# Editing a nanobody against Mycoplasma pneumoniae hypoxanthine-guanine phosphoribosyltransferase

A phenylalanine on a strand beside a helix marks the site where a 113-residue nanobody meets hypoxanthine-guanine phosphoribosyltransferase, a purine salvage enzyme of Mycoplasma pneumoniae. All structures and binding effects described here are computed, and none is measured.

Target sequence: MGIKSIIIDQKQVEAGCNAALKWCNEHFAGKQVIVLGILKGCIPFLGKLISQFTFDLQLDFVAVASYHGGSRQQEAPKIVLDMSHDPKGKDILLIEDIVDSGRSIKLVLDLLHTRKAKSVILVSFIEKLKPREADIKVDYSCFKNQDEFLVGFGLDYQGFYRNLPYVGVFDPEDN

Starting nanobody: EVQLVESGGGVVQPGGSLRLSCVASRITVSIYAMAWYRQTPGNQRDWLATIFSPGSTAYADSVKGRFTVSRDNAKNTVYLQMNSLRPEDTALYYCRDVDNGYWGQGTLVTVSS

Predicted starting complex, target first:
């Protein structure tokens, strides 16, 4: 049980963050931006970037939850922490740890659209490669993964492993 | 199955140049982060350079300015151009598909005066 293998080692994590940083600084040069992190998974990735951004920004967060534990509330992710700044007319840099099914990210994108954000650029550390049902554009991703269960660098299993400086494949059963 | 086949290694004089190639099958190199590593006997594989899907690149400090990673999508091939080679660059060089965890078999580079 546990981490089966390391696929994105610490050096690769740092390399990916540096490449994403350069892209963001070039893309947002001269702009005023709301940098919006999706909690909690965004924190390690965003933490590597935020102090090195060279554009003017306001930092903000949103948190989305779905059902877990002993009861199920199927099909309806909910905003459980809303952003504090008004996105109307603003350029938004949306930071995510992983884009998988896209359900949580679509909720946030729809919210920003409804609130009339000027633009939204989605930067993800990892993007899962599978046909997406949602109308989602990932503008930059550091890494692509087919469909493995991943932990580390913000990605969790039952709240654990977010603090690992690498990304590994997790297998509760090692058979 | 996915195969990564490195080539272009050999014996070269200090100050010389080599270009390594990594030909991939059953994956498309432009989709994934593709990296070069090297290994000396008794040591872990050391990361050298990565080319990411969008085309951005990153380098280890030890090779920055001397090595260049690139790719040719039509040939499904990743390259490592190595210039100003030094005896300490002697190693087995590996291509890696970082996202999926695949390794090539390696190609040997010997820098010998």
């Amino acid at each position: 049980m546990g981490i089966k293998s390391i696929i994105i080692d610490q050096k690769q994590v740092e390399a990916g963050c540096n490449a994403a940083l350069k892209w963001c600084n070039e893309h947002f040069a001269g702009k005023q931006v709301i940098v919006l992190g999706i909690l909690k998974g965004c924190i390690p990735f965003l933490g590597k970037l935020i102090s090195q951004f060279t554009f003017d920004l306001q930092l903000d967060f949103v948190a989305v939850a779905s059902y877990h534990g002993g009861s199920r509330q199927q099909e309806a992710p909910k905003i459980v922490l809303d952003m504090s700044h008004d996105p109307k007319g603003k350029d938004i840099l949306l930071i995510e740890d992983i884009v998988d099914s896209g359900r949580s990210i679509k909720l946030v994108l729809d919210l920003l659209h409804t609130r009339k954000a000027k633009s939204v650029i989605l930067v993800s550390f990892i993007e899962k490669l599978k046909p997406r049902e949602a109308d989602i554009k990932v503008d930059y991703s550091c890494f692509k993964n087919q469909d493995e269960f991943l932990v580390g660098f913000g990605l969790d299993y039952q709240g654990f492993y977010r603090n690992l400086p690498y990304v590994g494949v997790f297998d509760p059963e090692d058979n | 199955e996915v195969q990564l086949v490195e080539s272009g290694g050999g014996v070269v004089q200090p100050g010389g140049s080599l270009r390594l190639s990594c030909v991939a099958s059953r994956i498309t190199v432009s989709i994934y982060a593709m990296a070069w590593y090297r290994q000396t006997p008794g040591n872990q594989r050391d990361w050298l350079a990565t080319i990411f899907s969008p085309g951005s690149t990153a380098y280890a400090d030890s090779v920055k300015g001397r090595f260049t990673v690139s790719r040719d999508n039509a040939k499904n091939t990743v390259y490592l151009q190595m210039n100003s080679l030094r005896p300490e660059d002697t190693a087995l060089y590996y291509c890696r598909d970082v996202d999926n965890g695949y390794w090539g078999q390696g190609t040997l580079v010997t820098v010998s005066s």

Numbering is sequential along each chain and follows no antibody scheme. The phenylalanine is target F143, which the starting binder contacts through all three CDR loops, using A33, F52, V98 and D99. The binder's framework reaches target D9 and the helix carrying K11, Q12 and A15. Every edit is to the binder, and each mutant is built on the current lead, initially the starting design.

## S53L

The S53L mutant is predicted to bind more weakly than the current lead. In CDR2, serine hydrogen-bonds to target K144, whereas leucine has no polar side-chain group and bonds only through its backbone, to target Y140. Binder P54 and S56 lose their contacts with Y140, and I31 leaves target L129, suggesting that the larger residue unsettles the loops.

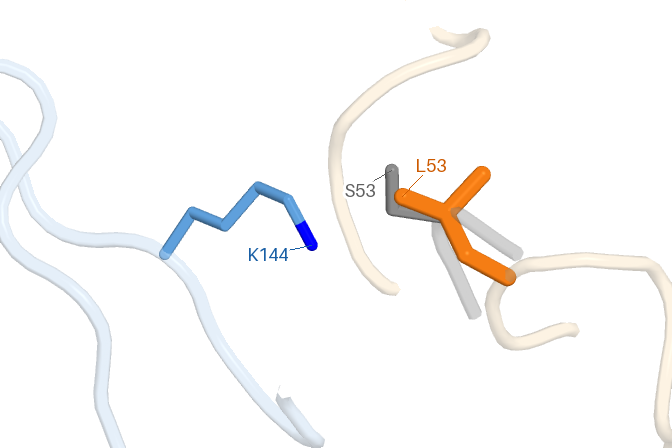
S53L near target K144, with the old side chain gray, the new one orange and target residues blue. Here and below, any dashes link polar atoms that lie close in one sampled model; the text goes by what most predictions agree on, which may be fewer bonds.

## R96K

The expectation is that R96K leaves binding about unchanged, so it is not kept. Lysine preserves this CDR3 position's hydrogen bond to the backbone of target I7 but loses the salt bridge to target D9. Binder I31, S53 and S56 also shed contacts. The salt bridge therefore appears dispensable.

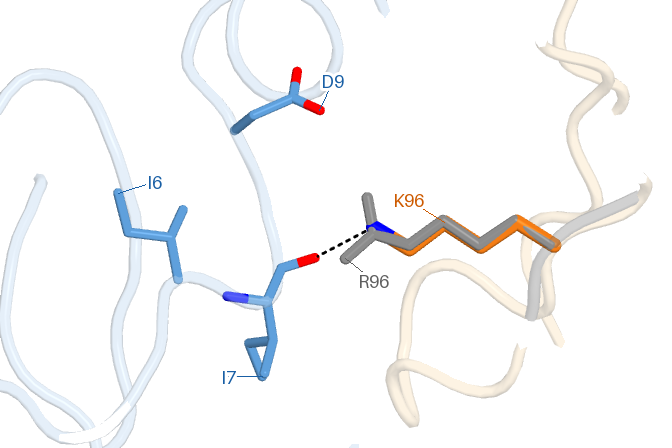
R96K with target I6, I7 and D9.

## Y32S, F52T and N100Y

This mutant, set against the current lead, is a far weaker binder in the prediction. It has no reliable pose. In the lead, CDR1 Y32 rests on target L129 and K144 and hydrogen-bonds to Q146, CDR2 F52 covers target A15, G16, A19, C142 and F143, and CDR3 N100 grazes target Q146. Removing two aromatic rings plausibly costs packing, but the edits cannot be separated.

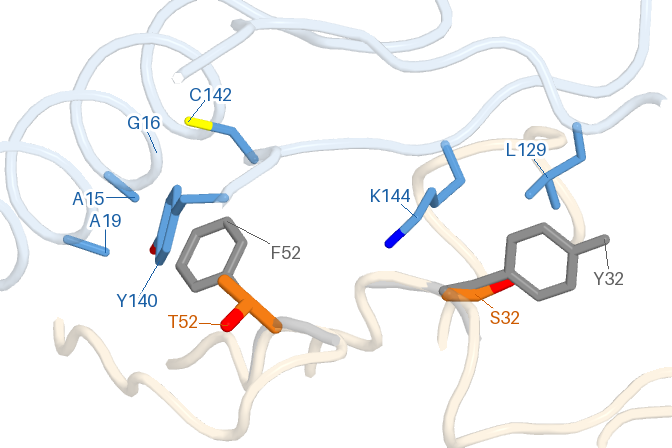
F52T and Y32S laid onto the earlier pose, near target A15, A19, L129 and K144.

## T50L, S53Q and P54M

Together, T50L, S53Q and P54M are predicted to be highly detrimental to binding. These CDR2 edits replace the residues that hydrogen-bond to target Q12 and K144 and the proline lying against target Y140. No dependable pose emerges, so crowding by the longer side chains is only a possible explanation.

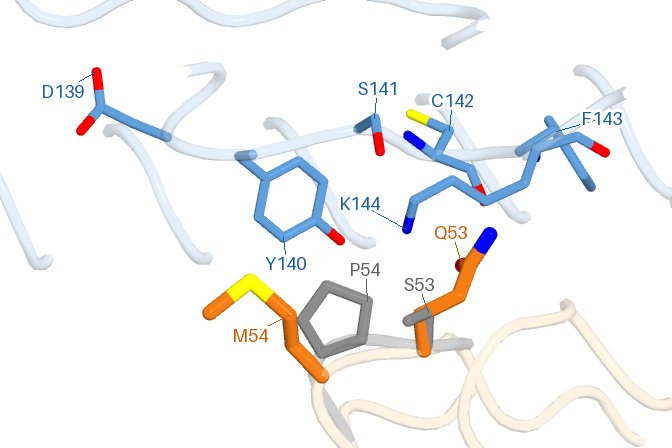
S53Q and P54M laid onto the earlier pose, beside target Y140, F143 and K144.

## F52Q

With F52Q, the binder is computed to bind far more weakly than the current lead. Its placement becomes uncertain. The ring normally spans the small helix residues A15, G16 and A19 and reaches C142 and F143 on the target. A polar amide probably fits poorly on this nonpolar patch, which offers few hydrogen-bond partners.

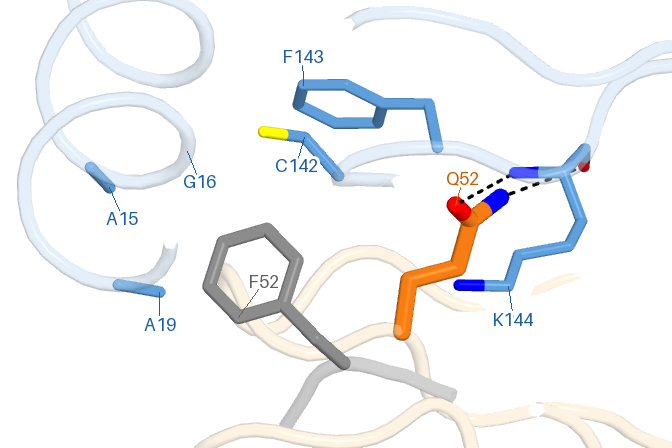
F52Q among target A15, G16, A19, C142 and F143.

## N100Q

The N100Q mutant is a stronger predicted binder and becomes the current lead. Asparagine only brushes target Q146, while glutamine, longer by a methylene, also brushes target I7. Such light contacts do not explain the gain.

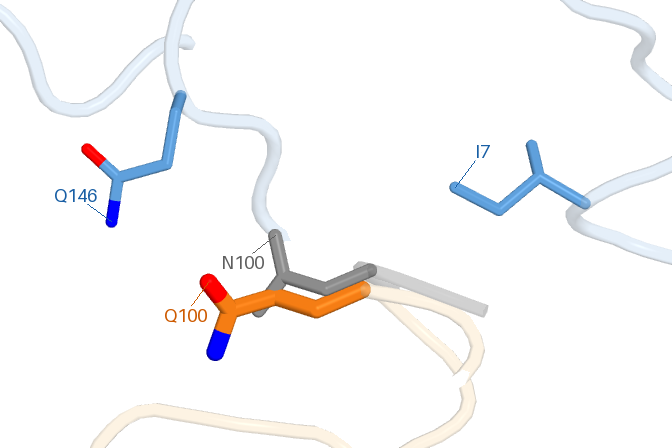
N100Q with target I7 and Q146.

## I31D, Y32R and Q100T

These edits are expected to weaken binding greatly. They replace the CDR1 side chains resting on target L129 with charged ones and shorten residue 100, which lies near target I7 and Q146. The mutant cannot be placed with confidence, and no single edit can be blamed.

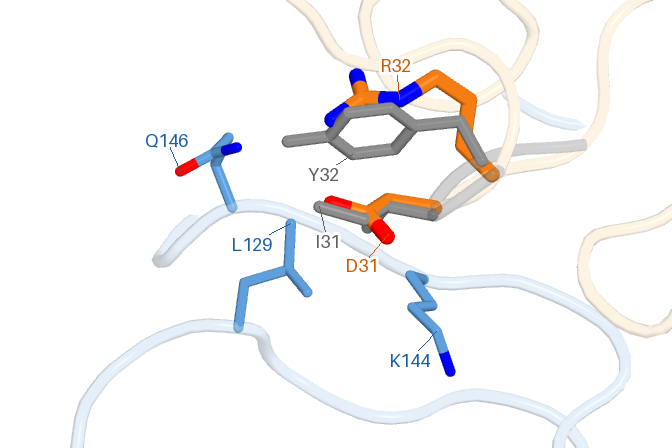
Y32R and I31D near target L129, K144 and Q146.

## I31S and R96Y

Set against the current lead, the I31S and R96Y mutant is a weaker binder in the model. Serine gives up the packing on target L129 and only skims K144. Tyrosine keeps the bond to the target I7 backbone but cannot form a salt bridge with D9. Binder V98 and D99 gain contacts with target I8 and N145, while binder Y32, F52 and S56 lose contacts with Q146, C142 and Y140. Since R96K tolerates losing the salt bridge, that loss alone is an unlikely cause.

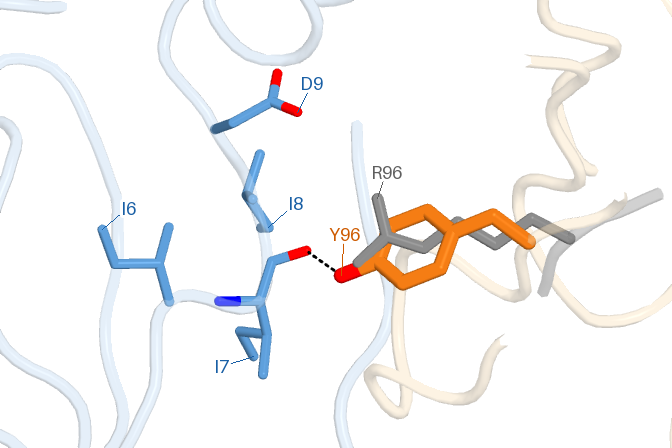
R96Y with target I6, I7, I8 and D9.

## I31D and D99G

I31D with D99G is predicted to benefit binding, and both edits enter the current lead. Residue 31 trades packing on target L129 for a backbone hydrogen bond to K144. Residue 99 gives up its contacts with target F143 and K144 and bonds through its backbone to N145.

Binder W47 and V98 gain packing on target Q12 and I8, respectively, although binder Y32 and Y37 lose hydrogen bonds and F52 leaves target C142. Glycine may let CDR3 settle closer, and aspartate may suit the nearby lysine, but neither edit is isolated.

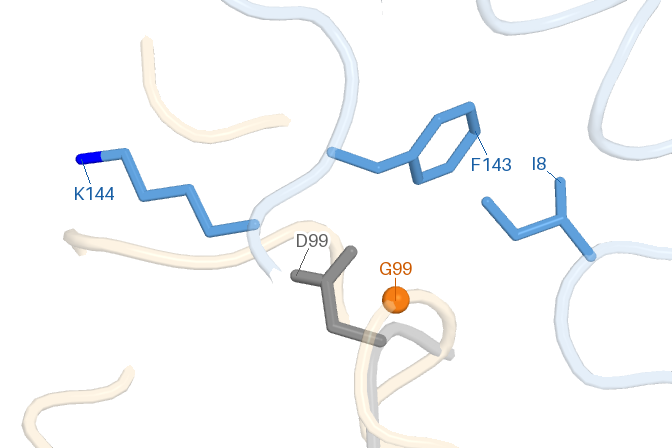
D99G near target I8, F143 and K144.

## G99Y

With G99Y, predicted binding is far weaker than that of the current lead. Glycine's backbone bond to target N145 gives way to an unresolved pose. A bulky ring probably lacks room here or prevents the loop shape that glycine allows.

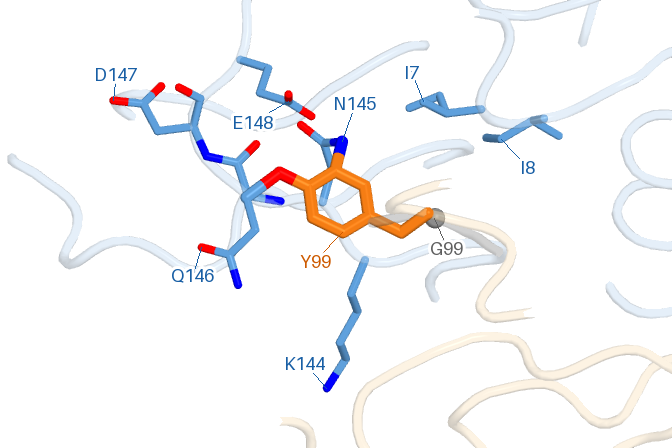
G99Y near target I7, I8, K144, N145 and Q146.

## Y32R and S56K

The Y32R and S56K mutant is modelled as a weaker binder than the current lead. Arginine keeps tyrosine's contact with target K144 but loses L129. In CDR2, where serine hardly reaches target A19, lysine lies against target K22 and forms a salt bridge with E26. Binder Q100 also gains packing on target N145. These additions bring no net benefit, perhaps because both new positive charges sit beside target lysines.

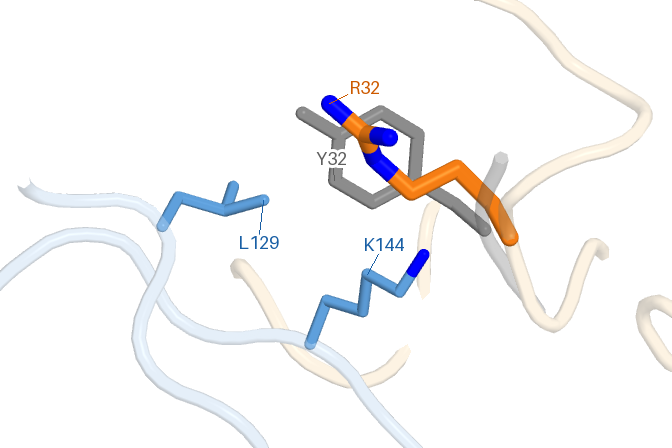
Y32R with target L129 and K144.

## V29I, Y32R and Q100T

These edits are expected to strengthen binding, and all three are carried forward. CDR1 residue 29 makes no lasting target contact before or after. R32 again keeps target K144 and loses L129, while binder D31 gains packing on K144. The clearest change is at residue 100, where glutamine's glancing contacts give way to threonine packing on target N145 and Q146, with backbone hydrogen bonds to K144 and Q146.

Threonine favors an extended backbone and may help this pairing, though its contribution is not isolated. The poorly performing I31D, Y32R and Q100T mutant has the same residues at those positions but lacks G99 and I29, so context appears to matter.

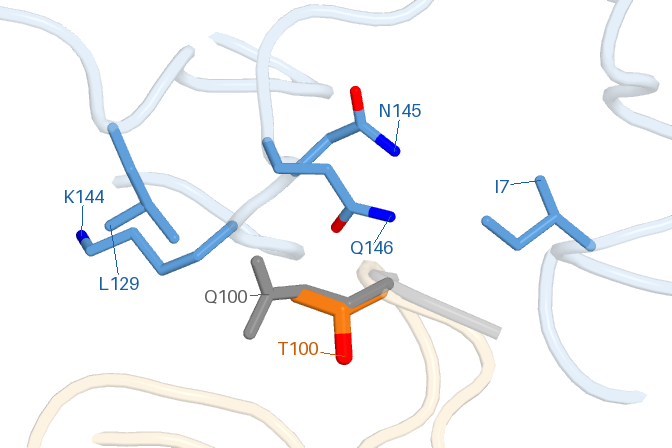
Q100T with target K144, N145 and Q146.

## F52L

Set against the current lead, F52L is an about equivalent binder in the prediction and is not adopted. Leucine retains target A15, A19 and F143, losing only G16. Taken with F52Q, this suggests that the patch needs nonpolar bulk more than an aromatic ring.

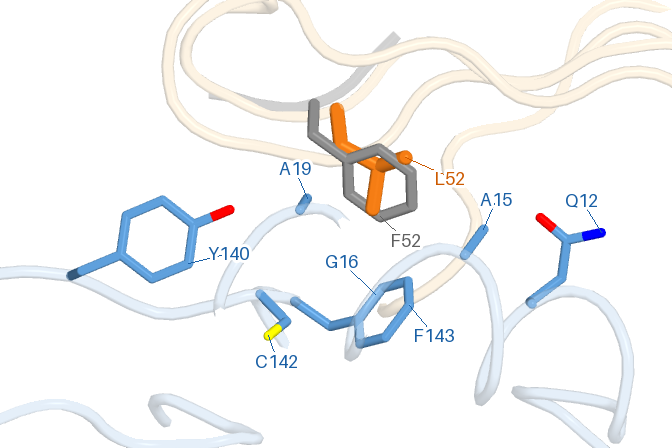
F52L with target A15, G16, A19 and F143.

## P54A, V98I and G99D

This combination is predicted to be strongly detrimental. It trims the proline lying on target W23 and Y140, enlarges the valine against target Q12 and F143, and restores a side chain where glycine bonds to target N145. No trustworthy pose results. The outcome fits a preference for glycine at 99, but either other edit could contribute.

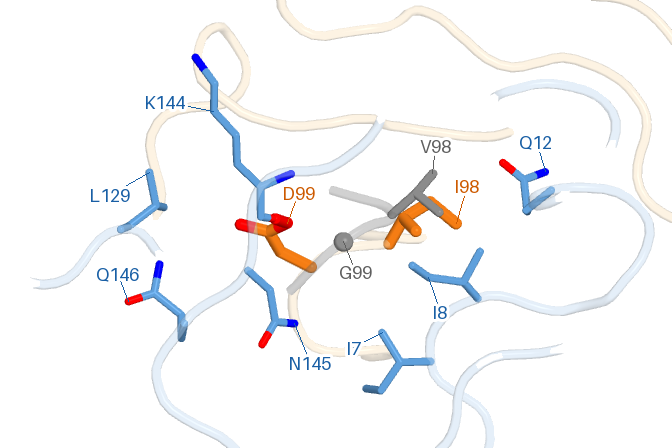
G99D and V98I near target I8, Q12, K144 and N145.

## F52Y, A58G and T100L

With these edits, computed binding is far weaker than that of the current lead. Tyrosine brings a hydroxyl to the nonpolar patch around target A15 and F143, glycine removes a CDR2 methyl that grazes A15, and leucine replaces the threonine paired with target K144 and Q146. With no credible pose, the cause remains open.

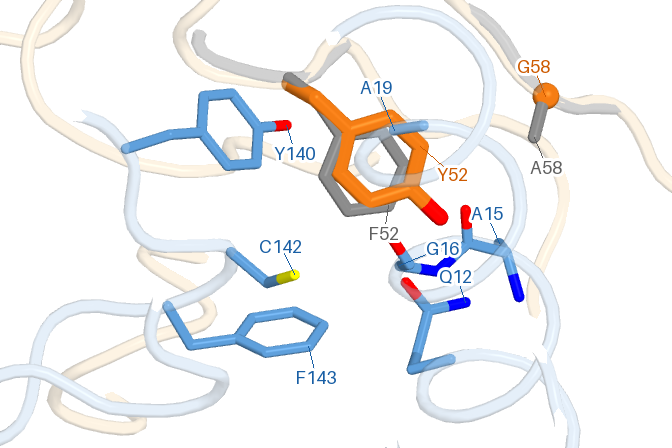
F52Y and A58G laid onto the earlier pose, near target A15, G16, A19 and F143.

## T50D

The T50D mutant is a far weaker predicted binder than the current lead. Aspartate still hydrogen-bonds to target Q12, as threonine does, so the contacts do not account for the drop. One possibility is the cost of burying a charge without an opposite one to balance it.

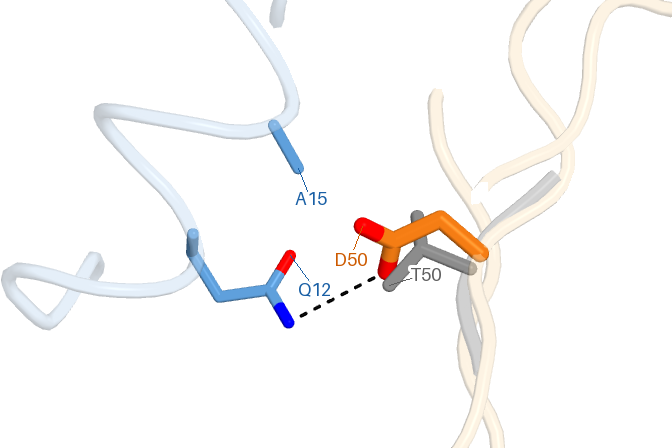
T50D with target Q12 and A15.

## A33I

A33I is expected to weaken binding sharply. The CDR1 alanine sits directly against target F143, and the isoleucine mutant finds no convincing pose. Although both residues are nonpolar, the space probably cannot take a larger, branched side chain.

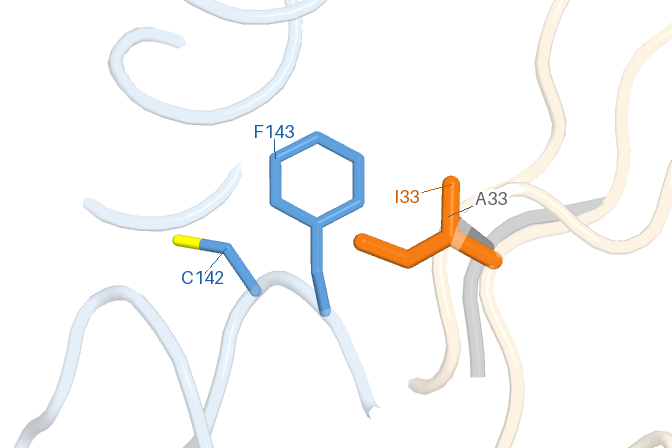
A33I laid onto the earlier pose, beside target C142 and F143.

## The final design and what the target favors

The best design overall carries V29I, I31D, Y32R, D99G and N100T. It is predicted to bind far better than the starting nanobody, with a confidently modelled interface.

Final sequence: EVQLVESGGGVVQPGGSLRLSCVASRITISDRAMAWYRQTPGNQRDWLATIFSPGSTAYADSVKGRFTVSRDNAKNTVYLQMNSLRPEDTALYYCRDVGTGYWGQGTLVTVSS

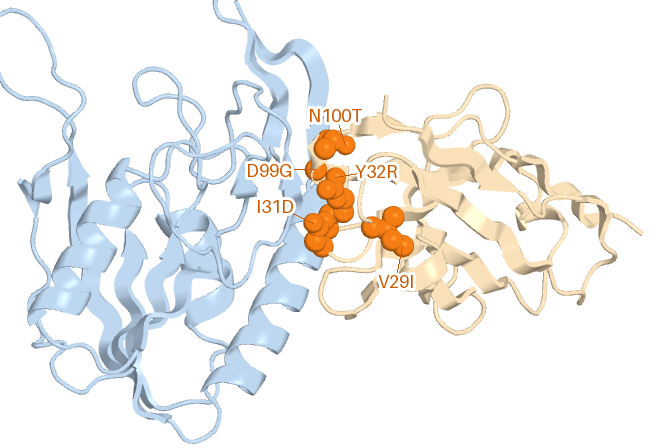
The final complex, with the target pale blue, the binder pale orange and side chains that differ from the start as orange spheres.

The predictions favor close, nonpolar packing around target F143, with a small alanine at binder 33, valine retained at 98, and phenylalanine or leucine at 52 reaching across to target A15 and A19. They favor neutral T50 against target Q12, and serine over leucine at 53, beside the P54 that rests on target W23 and Y140. Arginine or lysine at 96 serves to bond the target I7 backbone, while framework Y37 and W47 meet target D9, K11 and Q12.

Along target K144 to Q146, the models favor backbone hydrogen bonds from binder D31, G99 and T100, with R32 packed alongside, although these residues are supported only in combination. They disfavor added bulk at 33 or 99, a polar amide at 52 and a negative charge at 50.